# Editing a minibinder against an HTH hxlR-type domain-containing protein

The target is an HTH hxlR-type domain-containing protein, named for its helix-turn-helix motif. The sequence shown may be just one domain of it.

Target sequence: MSNRAGLASAVRDSGLPSAFGILGKKWNGQILAALCEGPMKYSDLRRSVGPITDSVLSDRLGDLANAGLIERAQASMRPSHITYALSPQGDAIQPILDDLAVWAATNL

Starting binder, a 71-residue minibinder: SSRIVRVLRGIARSAERNYRRGGNRGRIEKRAKFALYHTKRAIAAARDPEDKRELEEIKERIEDLLRKLAQ

The predicted pose of the binder on its target:
């Protein structure tokens, strides 16, 4: 029995595919990092993330919400009153992002 | 500022903001200790005197935050 076959299975069954299914998509890490600063209005979030289109940002916010990592709150029926915040599950990513940022600043 | 200075300053600022907002003190403390560890390492590795000065300031901010959390 090959060690390569057993190793490949262990990697597939780990949490890494799920994690990189989120963090490997452009903008998702930056969106999550911005929300680590606290709840943000859509316009503030878009500005914080950079040259992201409205269509892409909307899709990524939907994906992150469906994954349970962010929560959307609306104080009124006006779209400009929508804020986004990390859920408790999403907030748990903060130390991981901090480690990544320090590692990248040091090594890349 | 070098990239490591900007990263550590950002982490320190975010932890301070969470403290002012009444965030979870244990999580803030853990984050502050993380930032302190890496700031001390960055000070030891710094070759640019301006980077070293900025990192010393960041260290002082983090230590102040840790003292507030101990109250």
């Amino acid at each position: 029995m090959s060690n390569r076959a057993g190793l490949a299975s262990a990697v597939r069954d780990s949490g890494l595919p799920s994690a990189f299914g989120i963090l490997g998509k452009k903008w998702n890490g930056q969106i999550l990092a911005a929300l680590c600063e606290g709840p943000m209005k859509y316009s503030d979030l878009r500005r914080s993330v950079g040259p992201i289109t409205d269509s892409v940002l909307s899709d990524r916010l939907g994906d992150l919400a469906n994954a349970g990592l962010i929560e959307r709150a609306q104080a009124s029926m006006r779209p400009s009153h929508i804020t986004y915040a990390l859920s408790p599950q999403g907030d748990a990513i903060q130390p991981i992002l901090d480690d990544l940022a320090v590692w990248a600043a040091t090594n890349l | 500022s070098s990239r490591i200075v900007r990263v550590l300053r950002g982490i320190a600022r975010s932890a301070e903001r969470n403290y002012r907002r009444g965030g979870n003190r244990g999580r803030i403390e853990k984050r502050a200790k993380f930032a302190l560890y890496h700031t001390k390492r960055a000070i030891a590795a710094a070759r640019d005197p301006e980077d070293k000065r900025e990192l010393e300031e960041i260290k002082e901010r983090i230590e102040d935050l840790l003292r507030k959390l101990a109250q």

The site lies mainly along a helical stretch of the target, where acidic D91, D98 and D99 and polar Q94 lead into the nonpolar A101, V102 and A105. Nearby, target C36 and E37 end another helix, followed by a loop holding G38 and P39. The binder meets this surface with its first and second helices.

All structures and binding effects described here are computed by a model, and none is measured in a laboratory. Each round edits the working design, the best variant so far, and is judged against it. Edits always refer to binder residues.

## Round 1: R17G + R31H

In the binder's first helix, R17 forms a salt bridge with target E37. In its second, R31 hydrogen-bonds to target Q94 and pairs with target D98. For predicted binding, is the R17G + R31H variant an upgrade or a downgrade?

A downgrade, so the starting binder remains the working design. The model cannot place the variant reliably. Removing positive charges from opposite acidic residues is a likely cause, though the effects of the edits cannot be separated.

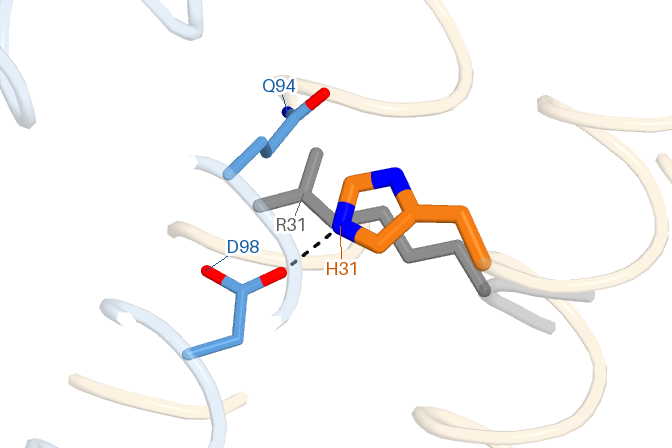
R31H beside target Q94 and D98, with the old side chain in gray, the new one in orange and target residues in blue. Only one of the repeated predictions is pictured each time, with dashes for its possible hydrogen bonds; the text goes by what most predictions agree on, which may be fewer bonds.

## Round 2: G10Y + R21T

Both positions are in the first helix, where G10 grazes target E37 and R21 hydrogen-bonds to that residue's backbone. Should G10Y + R21T be avoided?

Not necessarily; it is predicted to be neutral, and the working design stays. Y10 hydrogen-bonds to the backbone of target A33, while T21 makes no lasting contact. Binder N18 picks up a bond to the backbone of target E37, and binder R17 settles against that residue, so gains may offset the loss.

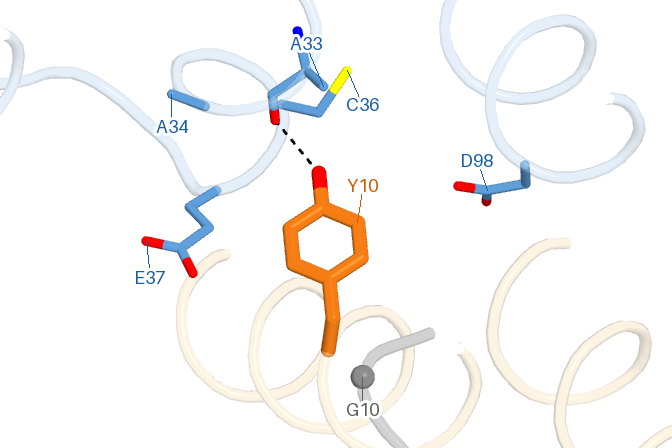
G10Y with target A33, A34, C36, E37 and D98.

## Round 3: I11T

I11, in the first helix, rests against target D98. After I11T, how well is this binder expected to bind?

Probably less well than before, so I11 stays. No dependable bound arrangement emerges. Threonine is smaller and more polar than isoleucine, and may fill the space against the target helix less well.

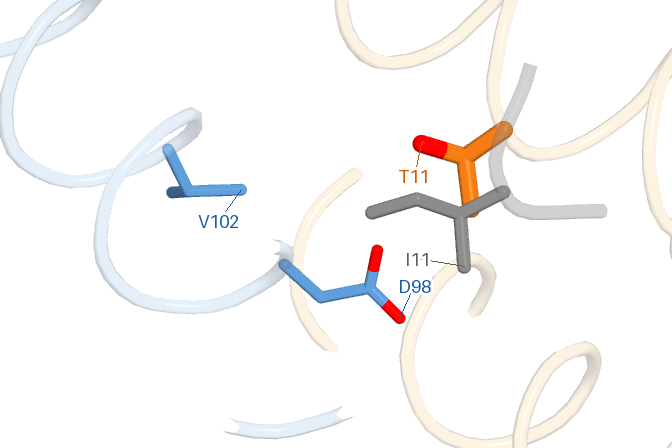
I11T with target D98 and V102.

## Round 4: R27N + H38Y

In the second helix, R27 lies against target D91, forming a salt bridge and a backbone hydrogen bond, while H38 touches target V102. Following R27N + H38Y, how does the binder compare with the working design?

It is predicted to bind far worse, and neither edit is kept. Its position on the target becomes uncertain. Tyrosine may be too bulky beside target V102, or asparagine may cover target D91 poorly; this pair cannot tell us which.

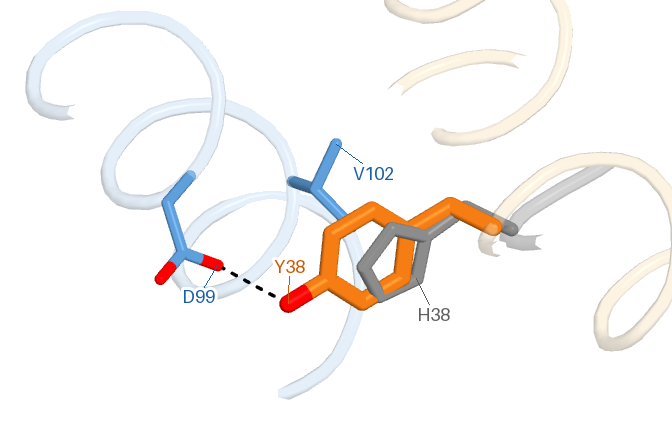
H38Y with target D99 and V102.

## Round 5: F34R

F34, in the second helix, lies across target D98, D99 and V102. For modelled binding to the target, is the F34R variant an upgrade or a downgrade?

An upgrade, and F34R joins the working design. R34 forms a salt bridge with target D99, binder H38 gains a hydrogen bond to the same aspartate, and binder R17 leans against target E37. A positive side chain probably suits this acidic spot better than an aromatic ring, which covers carboxylates without offering them a partner.

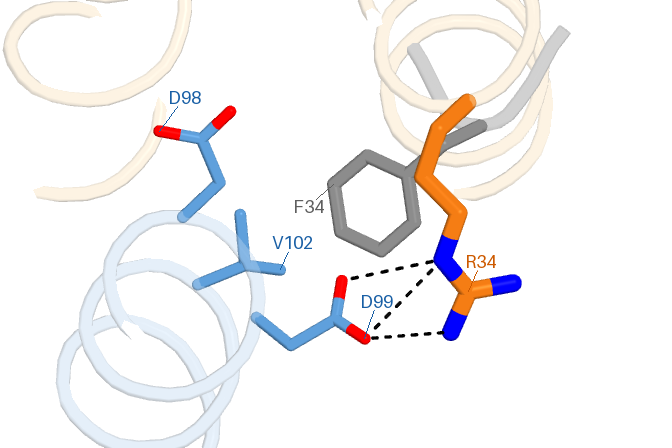
F34R with target D98, D99 and V102.

## Round 6: R3F

Near the start of the first helix, R3 touches target A105 and hydrogen-bonds to the backbone of target A104. Should R3F be avoided?

Yes, predicted binding drops, and the edit is discarded. F3 still touches target A105 but loses the hydrogen bond. A flexible, positive side chain may be a better match for the end of the target helix, where backbone carbonyls tend to be exposed.

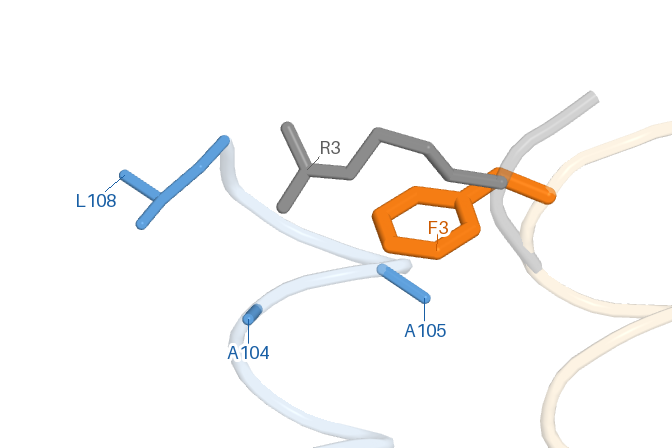
R3F with target A104, A105 and L108.

## Round 7: N18L

N18, in the first helix, hydrogen-bonds to the backbone of target C36. After N18L, how well does the model expect this binder to bind?

Probably about as well as before, so N18 stays. L18 only brushes target C36, E37 and G38, while binder R21 comes to rest on target G38. The lost hydrogen bond may contribute little, or the new contacts may compensate.

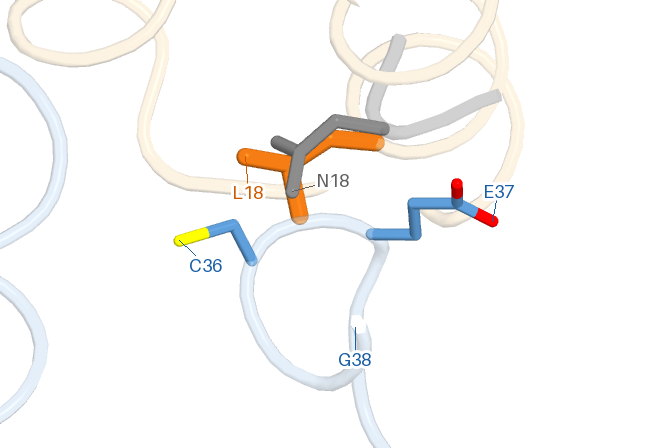
N18L with target C36, E37 and G38.

## Round 8: S14N + R27Y

S14, in the first helix, touches target E37, and R27 forms its salt bridge with target D91. Following S14N + R27Y, how does binding compare with that of the working design?

It is predicted to be worse, and the pair is dropped. N14 still touches target E37, and Y27 lies on target D91 and A92 without the salt bridge. Binder N18 and K30 gain contacts with target Q94 and P95, respectively, while binder R17 loses its close fit against target E37. These mixed changes do not clearly explain the decline.

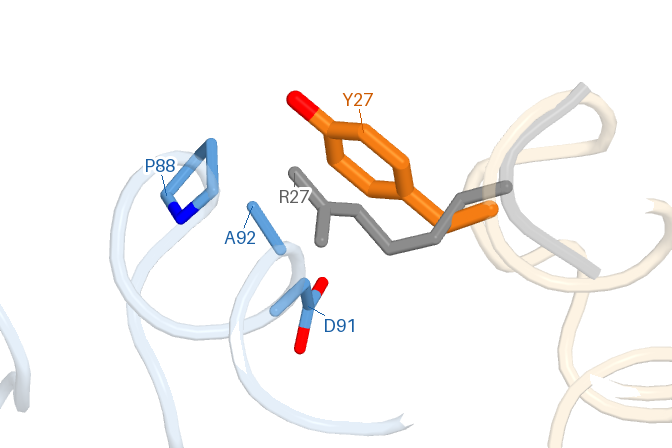
R27Y with target P88, D91 and A92, with the old binder laid onto the new pose.

## Round 9: R21K + R34Y

R21 hydrogen-bonds to the backbone of target E37, and R34 pairs with target D99. Is the R21K + R34Y variant a predicted upgrade or downgrade in binding?

A large downgrade, leaving the working design unchanged. The model finds no trustworthy placement. Tyrosine cannot form the salt bridge to target D99, which makes it the likelier culprit given round 5, although R21K may contribute.

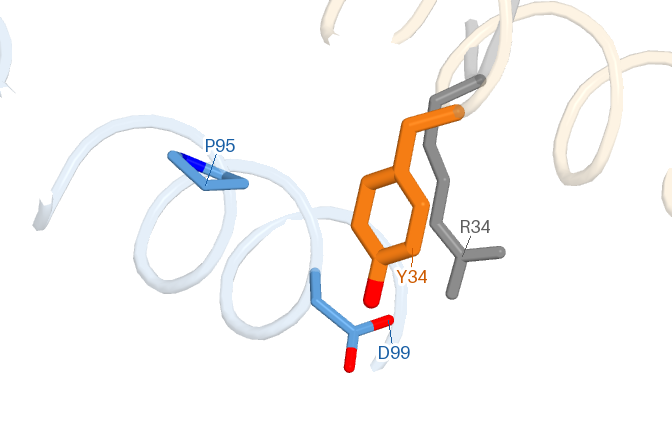
R34Y with target P95 and D99.

## Round 10: R3E + R21D

R3 contacts target A104 and A105, while R21, at the other end of the first helix, bonds to the backbone of target E37. Should R3E + R21D be avoided?

Yes, computed binding drops, so both arginines stay. E3 keeps contact with target A105 but loses the backbone bond, and D21 has no stable partner. Swapping positive charges for negative ones probably works against an acidic site.

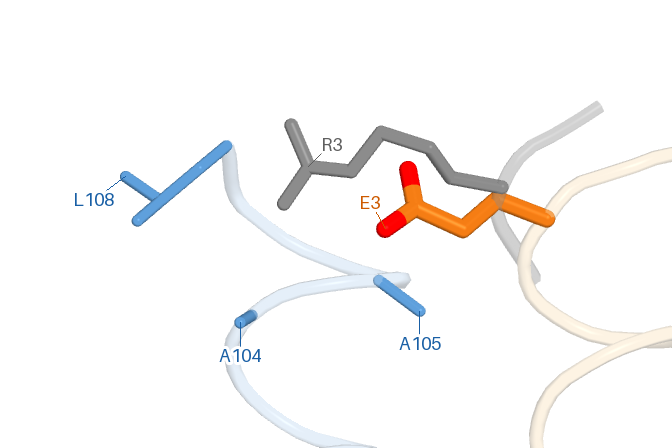
R3E with target A104, A105 and L108.

## Round 11: R27Q + R31E

R27 pairs with target D91, while R31 lies against target Q94 and pairs with target D98. After R27Q + R31E, how well is this binder predicted to bind?

Probably far less well than before, and the edits are set aside. Q27 hardly reaches target D91. E31 hydrogen-bonds to target Q94 but puts a negative charge near target D98, and binder S14 and R17 lose their packing against target E37. Charge repulsion is a plausible contributor, though neither edit is tested alone.

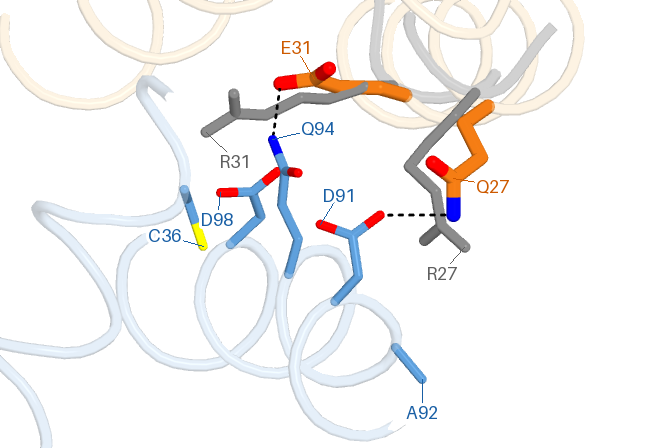
R31E and R27Q with target C36, D91, A92, Q94 and D98.

## Round 12: V7W + R27Y

V7, in the first helix, nestles among target A101, V102 and A105, and R27 pairs with target D91. Following V7W + R27Y, how does the binder compare with the working design?

It is expected to bind far worse and is not carried forward. The modelled complex is too uncertain to read contacts from. Tryptophan may overfill the space that valine occupies, but R27Y also appears in the weaker variant of round 8 and could share responsibility.

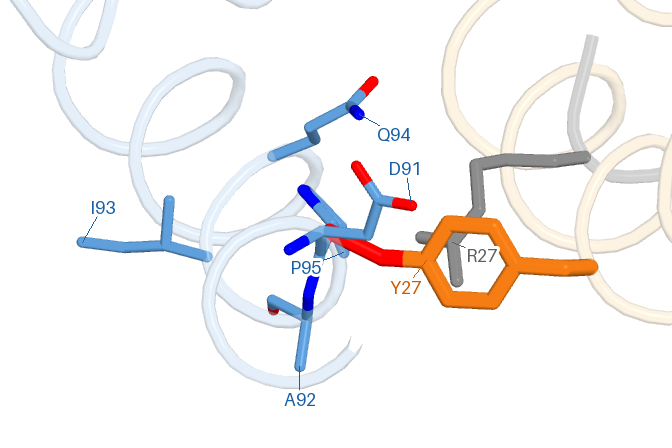
R27Y with target D91, A92, I93, Q94 and P95.

## Round 13: R3K + R27K

R3 touches target A105 and bonds to the backbone of target A104, while R27 lies against target D91 in a salt bridge. For predicted binding, is the R3K + R27K variant an upgrade or a downgrade?

An upgrade, and both lysines enter the working design. K3 touches target A105 without the backbone bond, and K27 preserves the contacts with target D91. Binder S14 now hydrogen-bonds to target E37, though it and binder R17 lose their packing there. Lysine keeps the charge with less bulk, but the contacts give no clear reason for the gain.

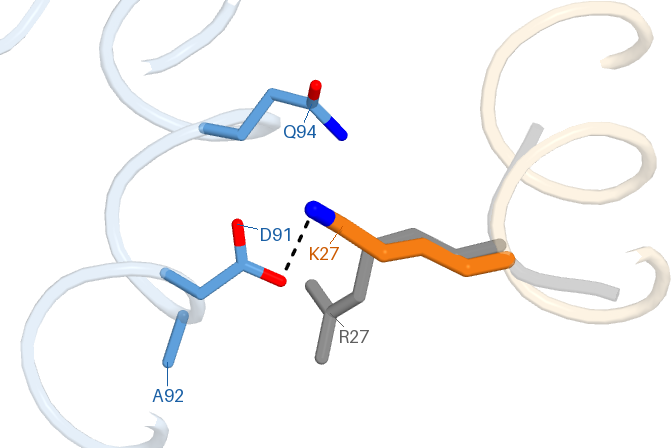
R27K with target D91, A92 and Q94.

## Round 14: R17N + R31H

R17 forms a salt bridge with target E37, and R31 bonds to target Q94 while pairing with target D98. Should R17N + R31H be avoided?

Yes, predicted binding drops sharply, and the working design stands. N17 hydrogen-bonds to target E37, and H31 to target Q94 and D98. Binder N18 and R21 gain contacts with target C36 and G38, respectively, while binder S14 loses its bond to target E37. Neutral hydrogen bonds seem a poor substitute for the salt bridges.

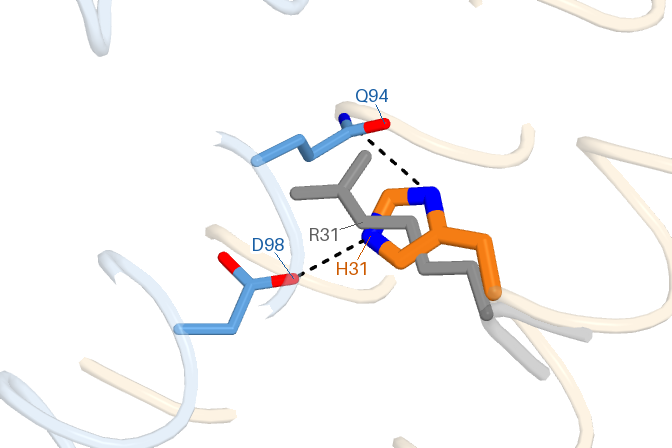
R31H with target Q94 and D98.

## Round 15: R31F

R31 lies along target Q94, hydrogen-bonds to it and pairs with target D98. After R31F, how well does this binder bind in the model?

Probably far less well than before, so R31 stays. No convincing complex is predicted. This single edit shows that the position matters in its own right, presumably because phenylalanine offers neither a charge for target D98 nor a hydrogen bond for target Q94.

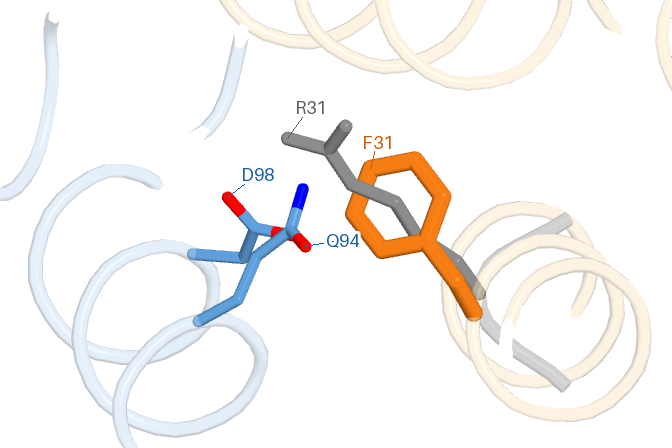
R31F with target Q94 and D98.

## Round 16: V7L + H38W

V7 sits among target A101, V102 and A105, while H38 bonds to target D99 and touches target V102. Following V7L + H38W, how does binding compare with that of the working design?

It is computed to be far worse, and both edits are dropped. W38 retains the histidine's contacts, and L7 still touches target A101 and V102. However, binder positions 3, 4 and 7 all lose their packing against target A105, suggesting that the added bulk lifts this end of the first helix.

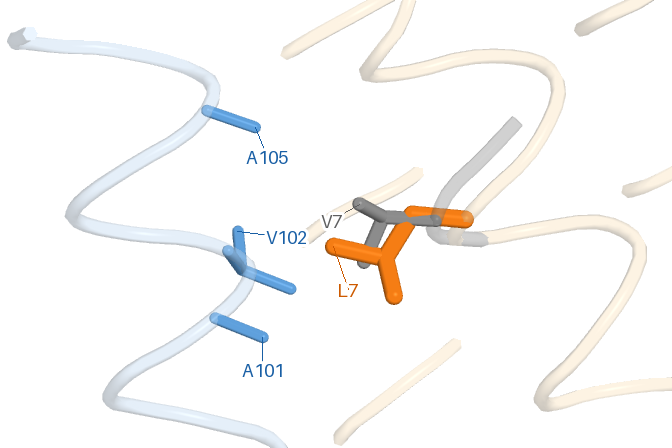
V7L with target A101, V102 and A105.

## Round 17: G26E + K27I

In the second helix, G26 has no consistent target contact, and K27 forms a salt bridge with target D91. For expected binding, is the G26E + K27I variant an upgrade or a downgrade?

An upgrade, and the pair joins the working design. I27 gives up the salt bridge but lies against target D91, A92 and Q94. Binder S14 and N18 gain hydrogen bonds to the backbone of target C36, and N18 also bonds to target Q94. Binder I4 loses contact with target A105, and binder S14 its bond to target E37.

Broader packing by isoleucine may help. E26 has no regular target partner, but could steady the helix by replacing flexible glycine, so neither edit can take sole credit.

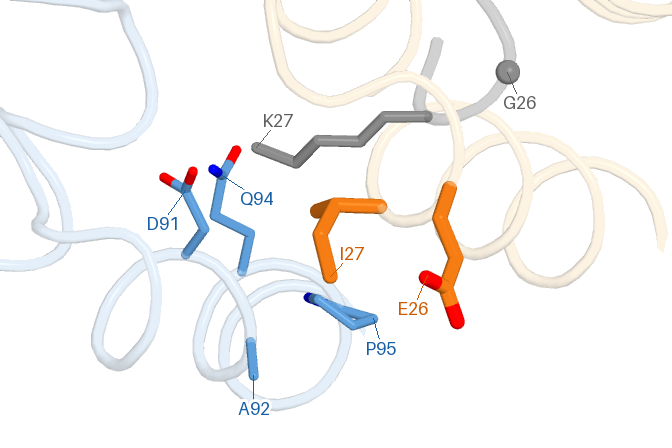
K27I and G26E with target D91, A92, Q94 and P95.

## Round 18: I11K + R21E

I11 rests against target D98, and R21 now touches target P39. Should I11K + R21E be avoided?

Yes, modelled binding drops steeply, and neither edit is kept. The variant has no well-defined placement. Lysine might seem a natural partner for target D98, but this result and I11T both fit a need for nonpolar packing at binder position 11. E21 may also be repelled by nearby target E37.

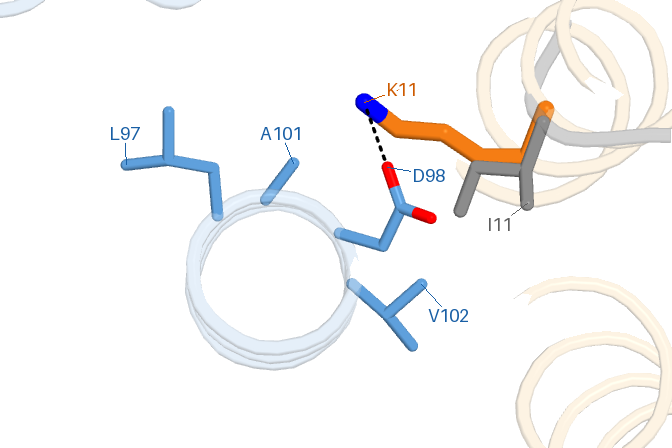
I11K with target L97, D98, A101 and V102.

## The resulting design

The best design overall carries R3K + G26E + R27I + F34R relative to the start. It is predicted to bind far better than the starting binder, and its interface is modelled with confidence.

Final sequence: SSKIVRVLRGIARSAERNYRRGGNREIIEKRAKRALYHTKRAIAAARDPEDKRELEEIKERIEDLLRKLAQ

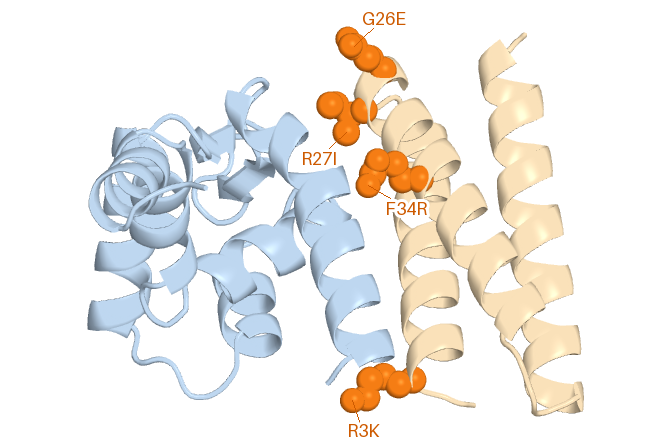
The whole final complex, with the target in pale blue, the binder in pale orange and side chains that differ from the start as orange spheres.

## What this target wants from a binder

The predictions favor positive side chains facing the acidic center of the site. Binder R31 pairs with target D98 and bonds to target Q94, while binder R34 pairs with target D99; single edits support both choices. Binder R17 adds a salt bridge to target E37, though its contribution is never isolated.

Around that center, they favor a close fit: compact, nonpolar V7 against target A101, V102 and A105, hydrophobic I11 against target D98, and H38 between target D99 and V102. Binder position 27 need not be charged, since isoleucine does well there alongside E26. At the edges, a positive residue seems to suit binder position 3, while positions 18 and 21 tolerate some change.

The predictions argue against aromatic replacements at binder positions 3, 31 and 34, and against a polar residue at 11. On the less direct evidence of paired edits, they also discourage extra bulk at binder positions 7 and 38, and negative charges at 3, 21 and 31.